# Substitutions in a nanobody designed against a Spirosoma protein

The target is the RNA polymerase sigma factor 70 region 4 type 2 domain-containing protein from Spirosoma.

Target sequence: MYQVADTISNDNRELLATEEPLALSEYSSVVRDGLRQLSVQRRLVFTLRSEQGLSNEEVAEKLQIPVSLVKTQYYNACRFLRDYLRQHAGVKAMLVVMTTFCN

Starting nanobody, numbered sequentially along the chain: EVQLVESGGGLVRAGGSLRLSCAASLRTSSGGDYAMGWFRQDPGKEREFVAAISMLLGTTSYPDSVKGRFTISKDNARNAVYLQMNNLKPEDTAVYYCAVDELGLLGLFPYDYWGQGTQVTVSS

In silico complex, binder last:
Amino acid sequence: MYQVADTISNDNRELLATEEPLALSEYSSVVRDGLRQLSVQRRLVFTLRSEQGLSNEEVAEKLQIPVSLVKTQYYNACRFLRDYLRQHAGVKAMLVVMTTFCN
Amino acid sequence: EVQLVESGGGLVRAGGSLRLSCAASLRTSSGGDYAMGWFRQDPGKEREFVAAISMLLGTTSYPDSVKGRFTISKDNARNAVYLQMNNLKPEDTAVYYCAVDELGLLGLFPYDYWGQGTQVTVSS
């Protein structure tokens, strides 16, 4: 699995300290567009993990699916979102968003 | 498509309370989560986020400006949300809009569907 947190270096810390709240809001539309392209189950797994803070096990219990499937769906959602953001919004946007949602 | 029916706005003195209600006519996503929330707008300004709740889990989100004073709650049987607004201040005067997000997000805007709004006026 690609670890987005390891790509936040000291150089990126300076960027985040000055523009993080504004940069995230500017990317909201493209993130939402990317999320719309996920299957219903994959998007639900992503949202429960990344925004609502549930563990893999909590998601698995809530959705009544194996934990291994939750892990796979989350990985695939984050990989898709990373590639989508890189293509449609650039590397900086991808790094900011992935640090927020996929760590 | 989702239709939203808002109620509960009005005039209240500072320090008072109001409870806003919003019911959604149809569920928009089968098998997934959706979020409902409240936003407010002063004339000439952008809409401001006030509160949101996940209809699947009941997780809530609030900005600092209303934490401790406003509480969002849900009633899944009625596809409805409520905003309890306590200790109201003149600064809370605004048009309050109910909104629904089909992606279930609590902090990534704008939401997909919006009500017509209800006026809340807080007098000194």

All structures and outcomes described here are computed predictions, untested by experiment.

(1) D101T+G104A+L105Y makes predicted binding much weaker than that of the starting design. In the binder's original CDR3, Asp101 forms a salt bridge with target Arg32, Gly104 grazes target Thr47, Glu51 and Gln52, and Leu105 rests against target Arg32, Leu35 and Glu51. The variant cannot be placed reliably on the target. Lost charge and added bulk are both plausible causes, and the starting design remains the current lead.

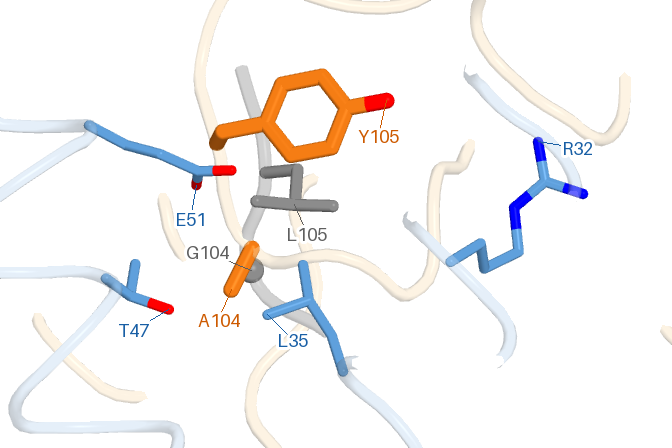
L105Y and G104A, with old side chains in gray, new ones in orange, and target Arg32, Leu35, Thr47 and Glu51 in blue. Throughout, dashed lines are the polar contacts of just the one model drawn; the description keeps to bonds found in a majority of the models.

(2) With L56Y+G104Q+L105K, modelled binding suffers severely. Binder Leu56, in CDR2, originally only brushes target Leu44 and Lys62. In CDR3, glutamine adds a side chain where glycine had none, and lysine puts a positive charge where leucine lay against target Arg32. Crowding or repulsion could follow, but no dependable complex emerges to show either, and the substitutions are dropped.

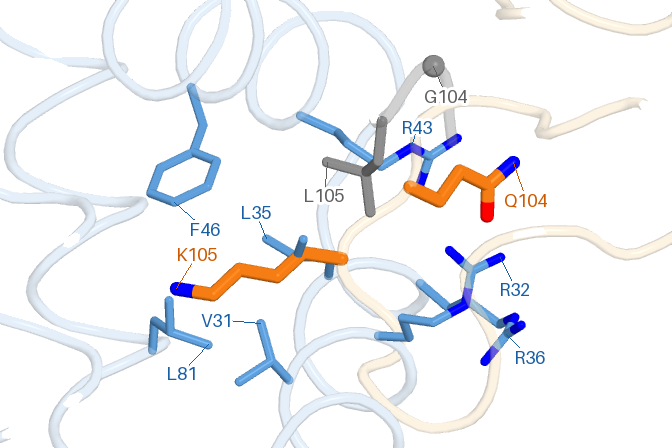
L105K and G104Q, laid onto the earlier design's pose, with target residues including Arg32, Leu35, Arg36 and Arg43.

(3) Swapping in L105V is predicted to leave the nanobody a much weaker binder. Valine keeps this CDR3 position hydrophobic, yet the variant has no well-defined binding mode. Being shorter and branched closer to the backbone, valine may fail to reach target Leu35 and the aliphatic stretch of Arg32, or may distort the loop. Shape seems to matter here, and Leu105 stays.

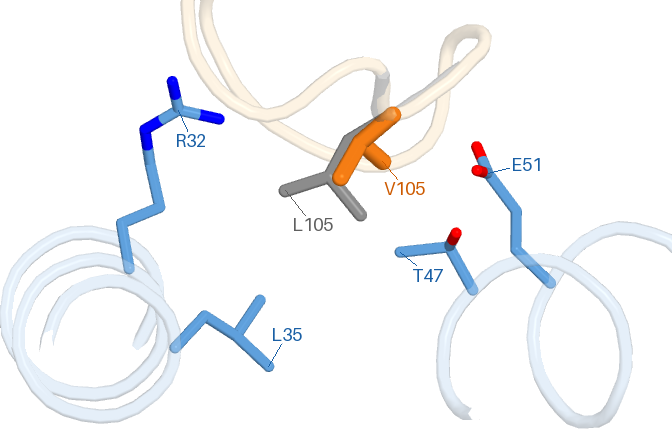
L105V with target Arg32, Leu35, Thr47 and Glu51.

(4) Relative to the current lead, D33N+L103V+G107D greatly weakens the computed association. In the lead, Asp33 of CDR1 hydrogen-bonds to target Gln52, Leu103 lies against target Arg32, Arg36 and Arg43, and Gly107 makes a backbone hydrogen bond to target Glu51. Valine shortens the reach toward the arginines, while the new aspartate could repel the glutamate. With the variant's placement uncertain, these remain conjectures, and none of the three is kept.

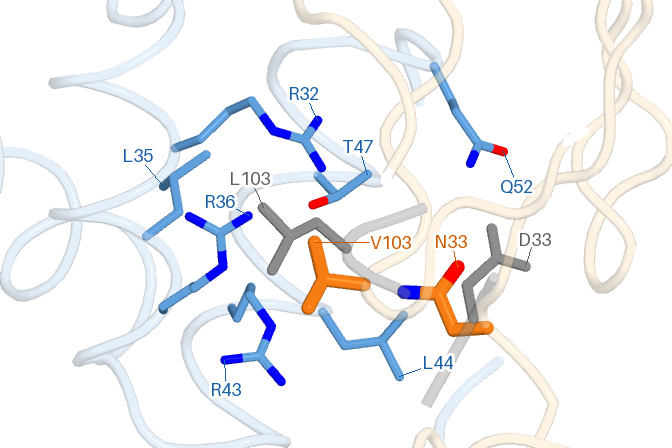
L103V and D33N, laid onto the earlier design's pose, with target residues including Arg32, Arg36, Arg43 and Gln52.

(5) When M55W is present, the binder's hold on the target is expected to loosen sharply. Binder Met55, in CDR2, has no persistent contact with the target, yet the tryptophan variant settles into no credible complex. The contacts do not explain this result, and the lead is unchanged.

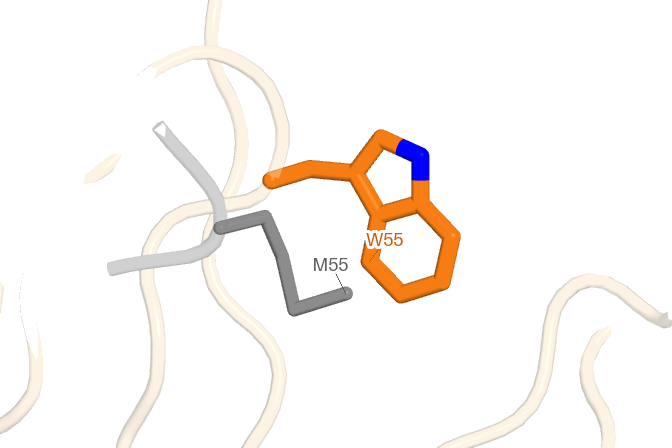
M55W, with no target residue close enough to be drawn.

(6) In the presence of L103E+P110H+Y111I, modelled binding appears greatly diminished. Glutamate might seem a good partner for the target arginines around binder Leu103, but it gives up nonpolar surface that can lie along their carbon chains. Histidine removes the rigidity of binder Pro110, whose backbone hydrogen-bonds to target Arg32, while binder Tyr111 only skims that arginine. The variant yields no trustworthy arrangement, the three effects cannot be separated, and the lead stands.

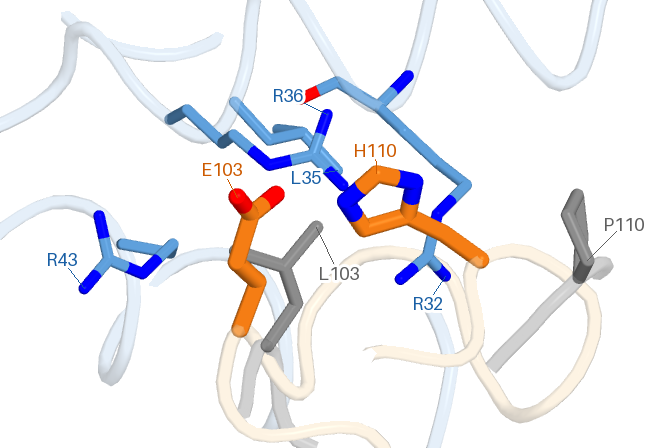
L103E and P110H, laid onto the earlier design's pose, with target Arg32, Leu35, Arg36 and Arg43.

(7) L57V makes predicted binding much stronger. Leu57, in the binder's CDR2, touches target Leu48, Leu54 and Lys62, whereas valine retains only the Lys62 contact. The binder also shifts, bringing Leu106 of CDR3 against target Gln52. The smaller side chain may let the loops seat better as a whole, even though it touches less of the target itself. This variant becomes the current lead.

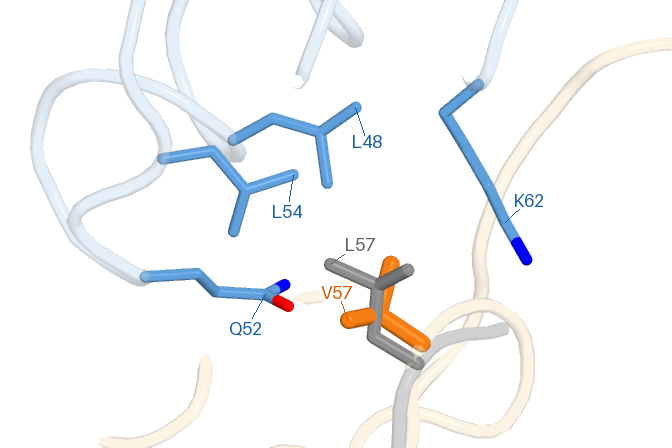
L57V with target Leu48, Gln52, Leu54 and Lys62.

(8) With D101Q+G104Y+L106R, computed binding suffers heavily. Glutamine lacks the charge that pairs binder Asp101 with target Arg32, and tyrosine puts a large ring where binder Gly104 just reaches target Glu51 and Gln52. Binder Leu106 leans on those same residues and makes a backbone hydrogen bond to Glu51. Arginine could in principle pair with that glutamate, but no reliable complex is predicted. The L57V design remains the lead.

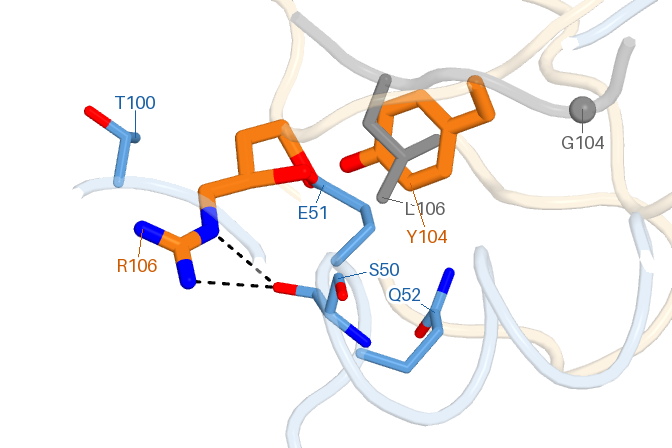
L106R and G104Y with target Ser50, Glu51, Gln52 and Thr100.

(9) Swapping in S54A is expected to leave the nanobody a far weaker binder. Ser54, in CDR2, hydrogen-bonds to target Gln52, which alanine scarcely contacts. The binder moves, losing both the hydrogen bond from its Asp33 to target Gln52 and the contact of its Leu56 with target Leu44. The serine hydroxyl therefore seems to help position its neighbours, and Ser54 is retained.

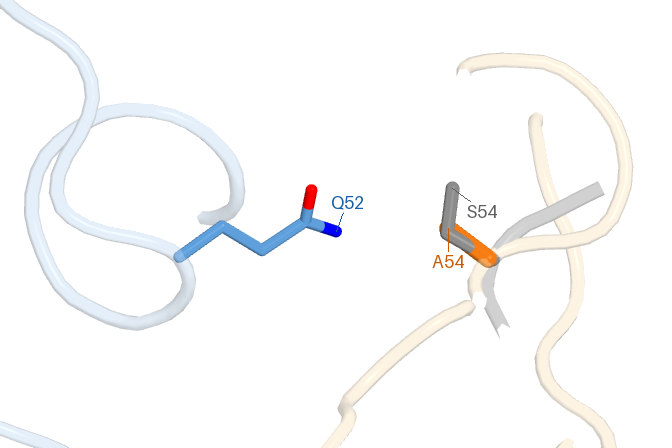
S54A with target Gln52.

(10) Compared with the current lead, G107P+L108S+F109Y greatly weakens the predicted association. In the lead, these CDR3 residues make backbone hydrogen bonds to target Glu51, Arg32 and Ser28, respectively, and Leu108 also nestles against target Ser28, Val31 and Phe101. Proline removes a backbone hydrogen-bond donor, serine gives up hydrophobic surface, and tyrosine adds a hydroxyl. Any of these might contribute to the loss of a defined binding mode, and none is carried forward.

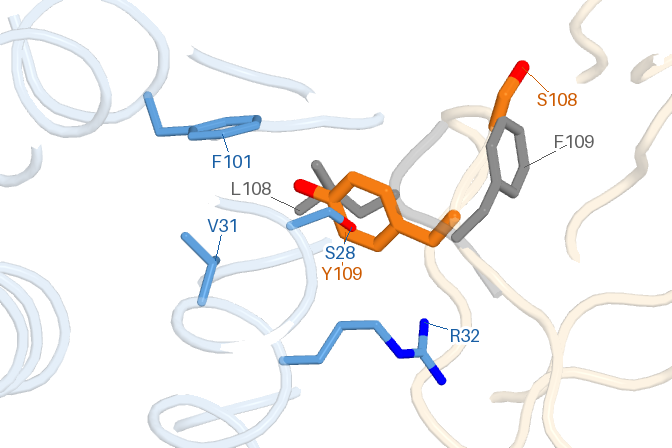
L108S and F109Y, laid onto the earlier design's pose, with target Ser28, Val31, Arg32 and Phe101.

(11) Once D101E+L103Y+L105M is present, the binder's hold is predicted to loosen drastically. All three original CDR3 residues converge on target Arg32, Asp101 through its salt bridge and the leucines through packing. The replacements preserve charge and much of the hydrophobic character, but each is longer, and the variant finds no convincing fit. This suggests a closely fitted cluster, and the lead keeps its own residues.

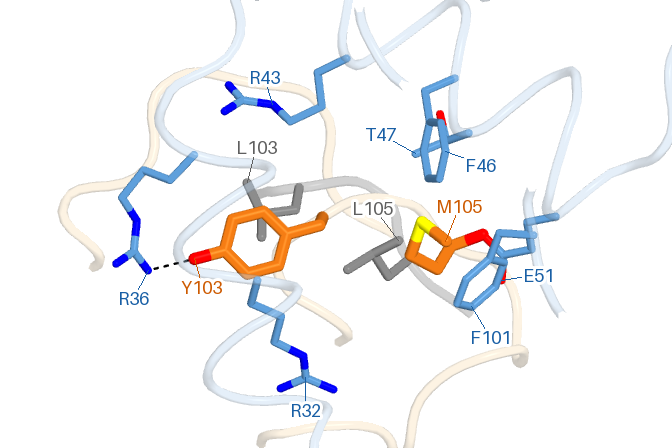
L103Y and L105M with target residues including Arg32, Arg36, Arg43 and Glu51.

(12) In the presence of S29D+D101P+F109Y, computed binding appears much diminished. Binder Ser29, in CDR1, has no lasting target contact, and binder Phe109 bonds to target Ser28 through the backbone, as tyrosine in principle also could. Proline removes the carboxylate that pairs with target Arg32 and constrains CDR3, making it a plausible but unproven cause. The variant's position on the target is unresolved, and it is set aside.

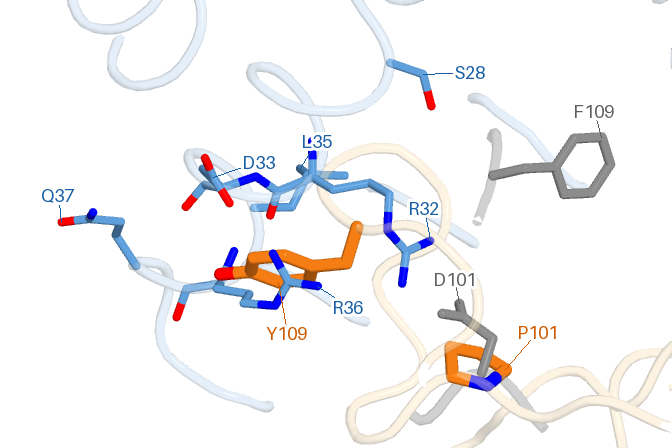
F109Y and D101P, laid onto the earlier design's pose, with target residues including Ser28, Arg32 and Arg36.

(13) M55W, now on the L57V background, makes predicted binding essentially no different. Neither methionine nor tryptophan engages the target steadily. Elsewhere, binder Val57 gains contact with target Leu54, while binder Leu106 loses contact with target Gln52. The contrast with variant 5 suggests that tolerance of the large ring depends on nearby residue 57 or on how the binder sits. The lead is unchanged.

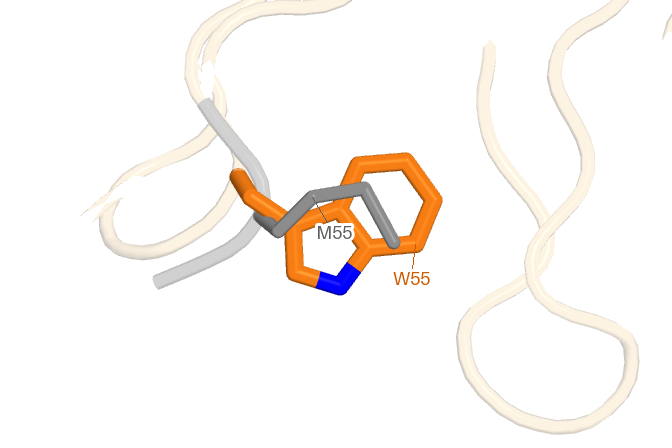
M55W, with no target residue near enough to be shown.

(14) With S29F+M55W+G107N, modelled binding improves. Binder positions 29 and 55 have no stable target contact before or after, and Asn107 preserves glycine's backbone hydrogen bond to target Glu51. Binder Val57 gains target Leu54 and binder Leu106 releases target Gln52, but that same exchange brings no benefit in variant 13. The contacts thus leave the improvement unexplained, and no single substitution can be credited. All three join L57V in the new lead.

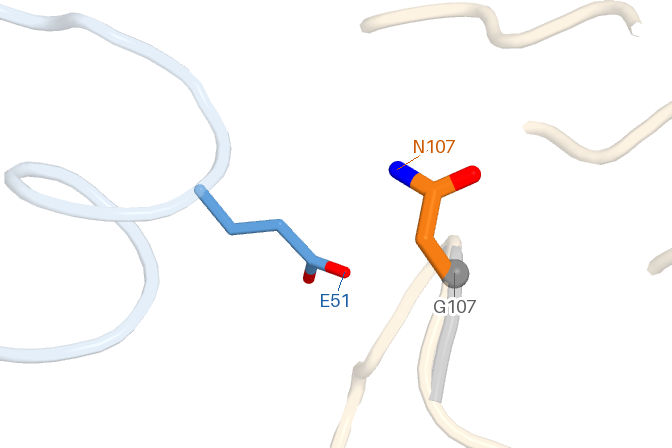
G107N with target Glu51.

(15) Swapping in D101E is predicted to leave the nanobody a much weaker binder. Glutamate keeps the salt bridge to target Arg32, but the binder shifts. Its Val57, Leu106 and Leu108 gain contacts with target Leu48, Gln52 and Glu51, respectively. Meanwhile, binder Ser54 loses its hydrogen bond to target Gln52, and binder Leu56 loses both its packing and its backbone hydrogen bond with target Lys62. An extra methylene in CDR3 apparently suffices to unsettle CDR2, and Asp101 stays.

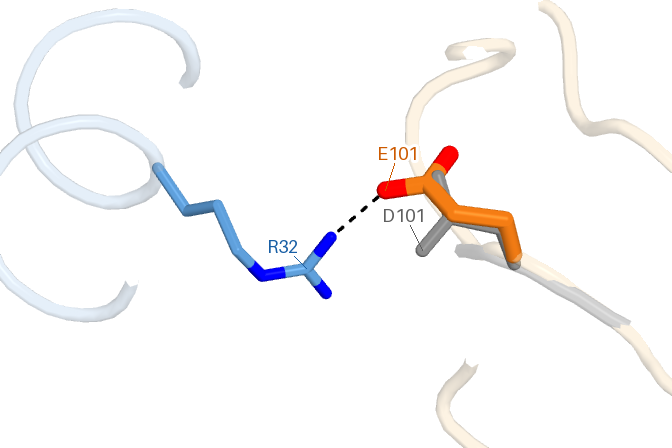
D101E with target Arg32, the old binder laid onto the new pose.

(16) Relative to the current lead, S54H greatly weakens the computed association. Histidine lies against target Leu44 and abandons serine's hydrogen bond to target Gln52. Binder Asp33 gains contact with target Val40 and a salt bridge to target Arg43, and binder Val57 trades target Leu54 for Leu48. However, binder Leu56 loses its packing and backbone hydrogen bond with target Lys62. Together with S54A, this suggests that the site needs a small hydrogen-bonding side chain, and the substitution is not kept.

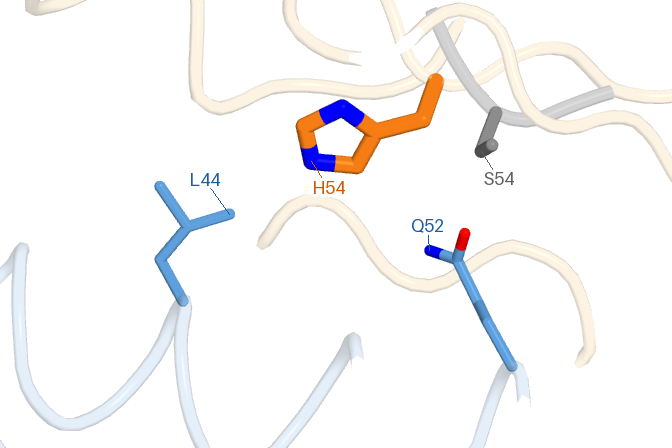
S54H with target Leu44 and Gln52.

The best design overall is variant 14, which carries S29F+M55W+L57V+G107N. Its interface is modelled with confidence, and it is predicted to bind far better than the starting nanobody.

Final sequence: EVQLVESGGGLVRAGGSLRLSCAASLRTFSGGDYAMGWFRQDPGKEREFVAAISWLVGTTSYPDSVKGRFTISKDNARNAVYLQMNNLKPEDTAVYYCAVDELGLLNLFPYDYWGQGTQVTVSS

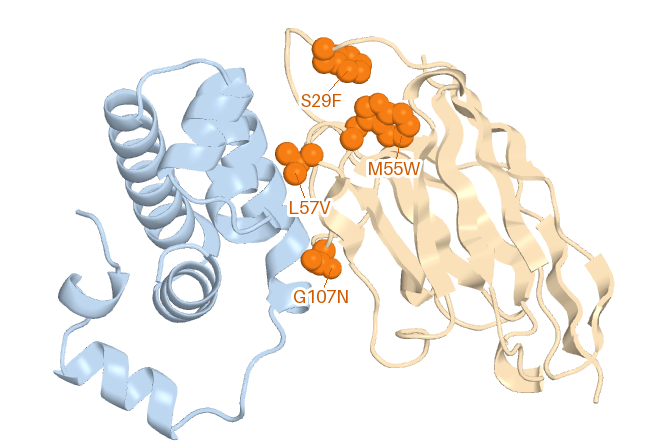
The whole final complex, with the target in pale blue, the binder in pale orange, and side chains that differ from the start as orange spheres.

The predictions favor a binder whose CDR3 fits closely around the target helix bearing Arg32. Binder Asp101 and Asp112 supply negative charge to that arginine, and the backbones of Leu108 and Pro110 hydrogen-bond to it. Binder leucines supply the packing: Leu103 against target Arg32, Arg36 and Arg43, Leu105 against Arg32 and Leu35, and Leu108 against Leu24, Ser28, Val31 and Phe101. Backbone hydrogen bonds also link binder positions 106 and 107 to target Glu51, and 109 to target Ser28. Single substitutions support aspartate at 101 and leucine at 105, while the other CDR3 preferences rest on contacts and combined changes.

In CDR2, the predictions favor small hydroxyl side chains, Ser54 and Thr59, facing target Gln52, with Leu56 against target Leu44 and Lys62. Valine in place of leucine at binder position 57 gives the only gain traceable to one substitution. Binder Phe29, Trp55 and Asn107 are favored as a group alongside it.

The changes to avoid, by these predictions, are lengthening binder Asp101, shortening Leu105, replacing Ser54 with alanine or histidine, and introducing Trp55 while Leu57 remains. Every variant with several simultaneous CDR3 substitutions also fares poorly. New contacts elsewhere, even a salt bridge, do not appear to compensate when binder Ser54 and Leu56 lose their hydrogen bonds to target Gln52 and Lys62.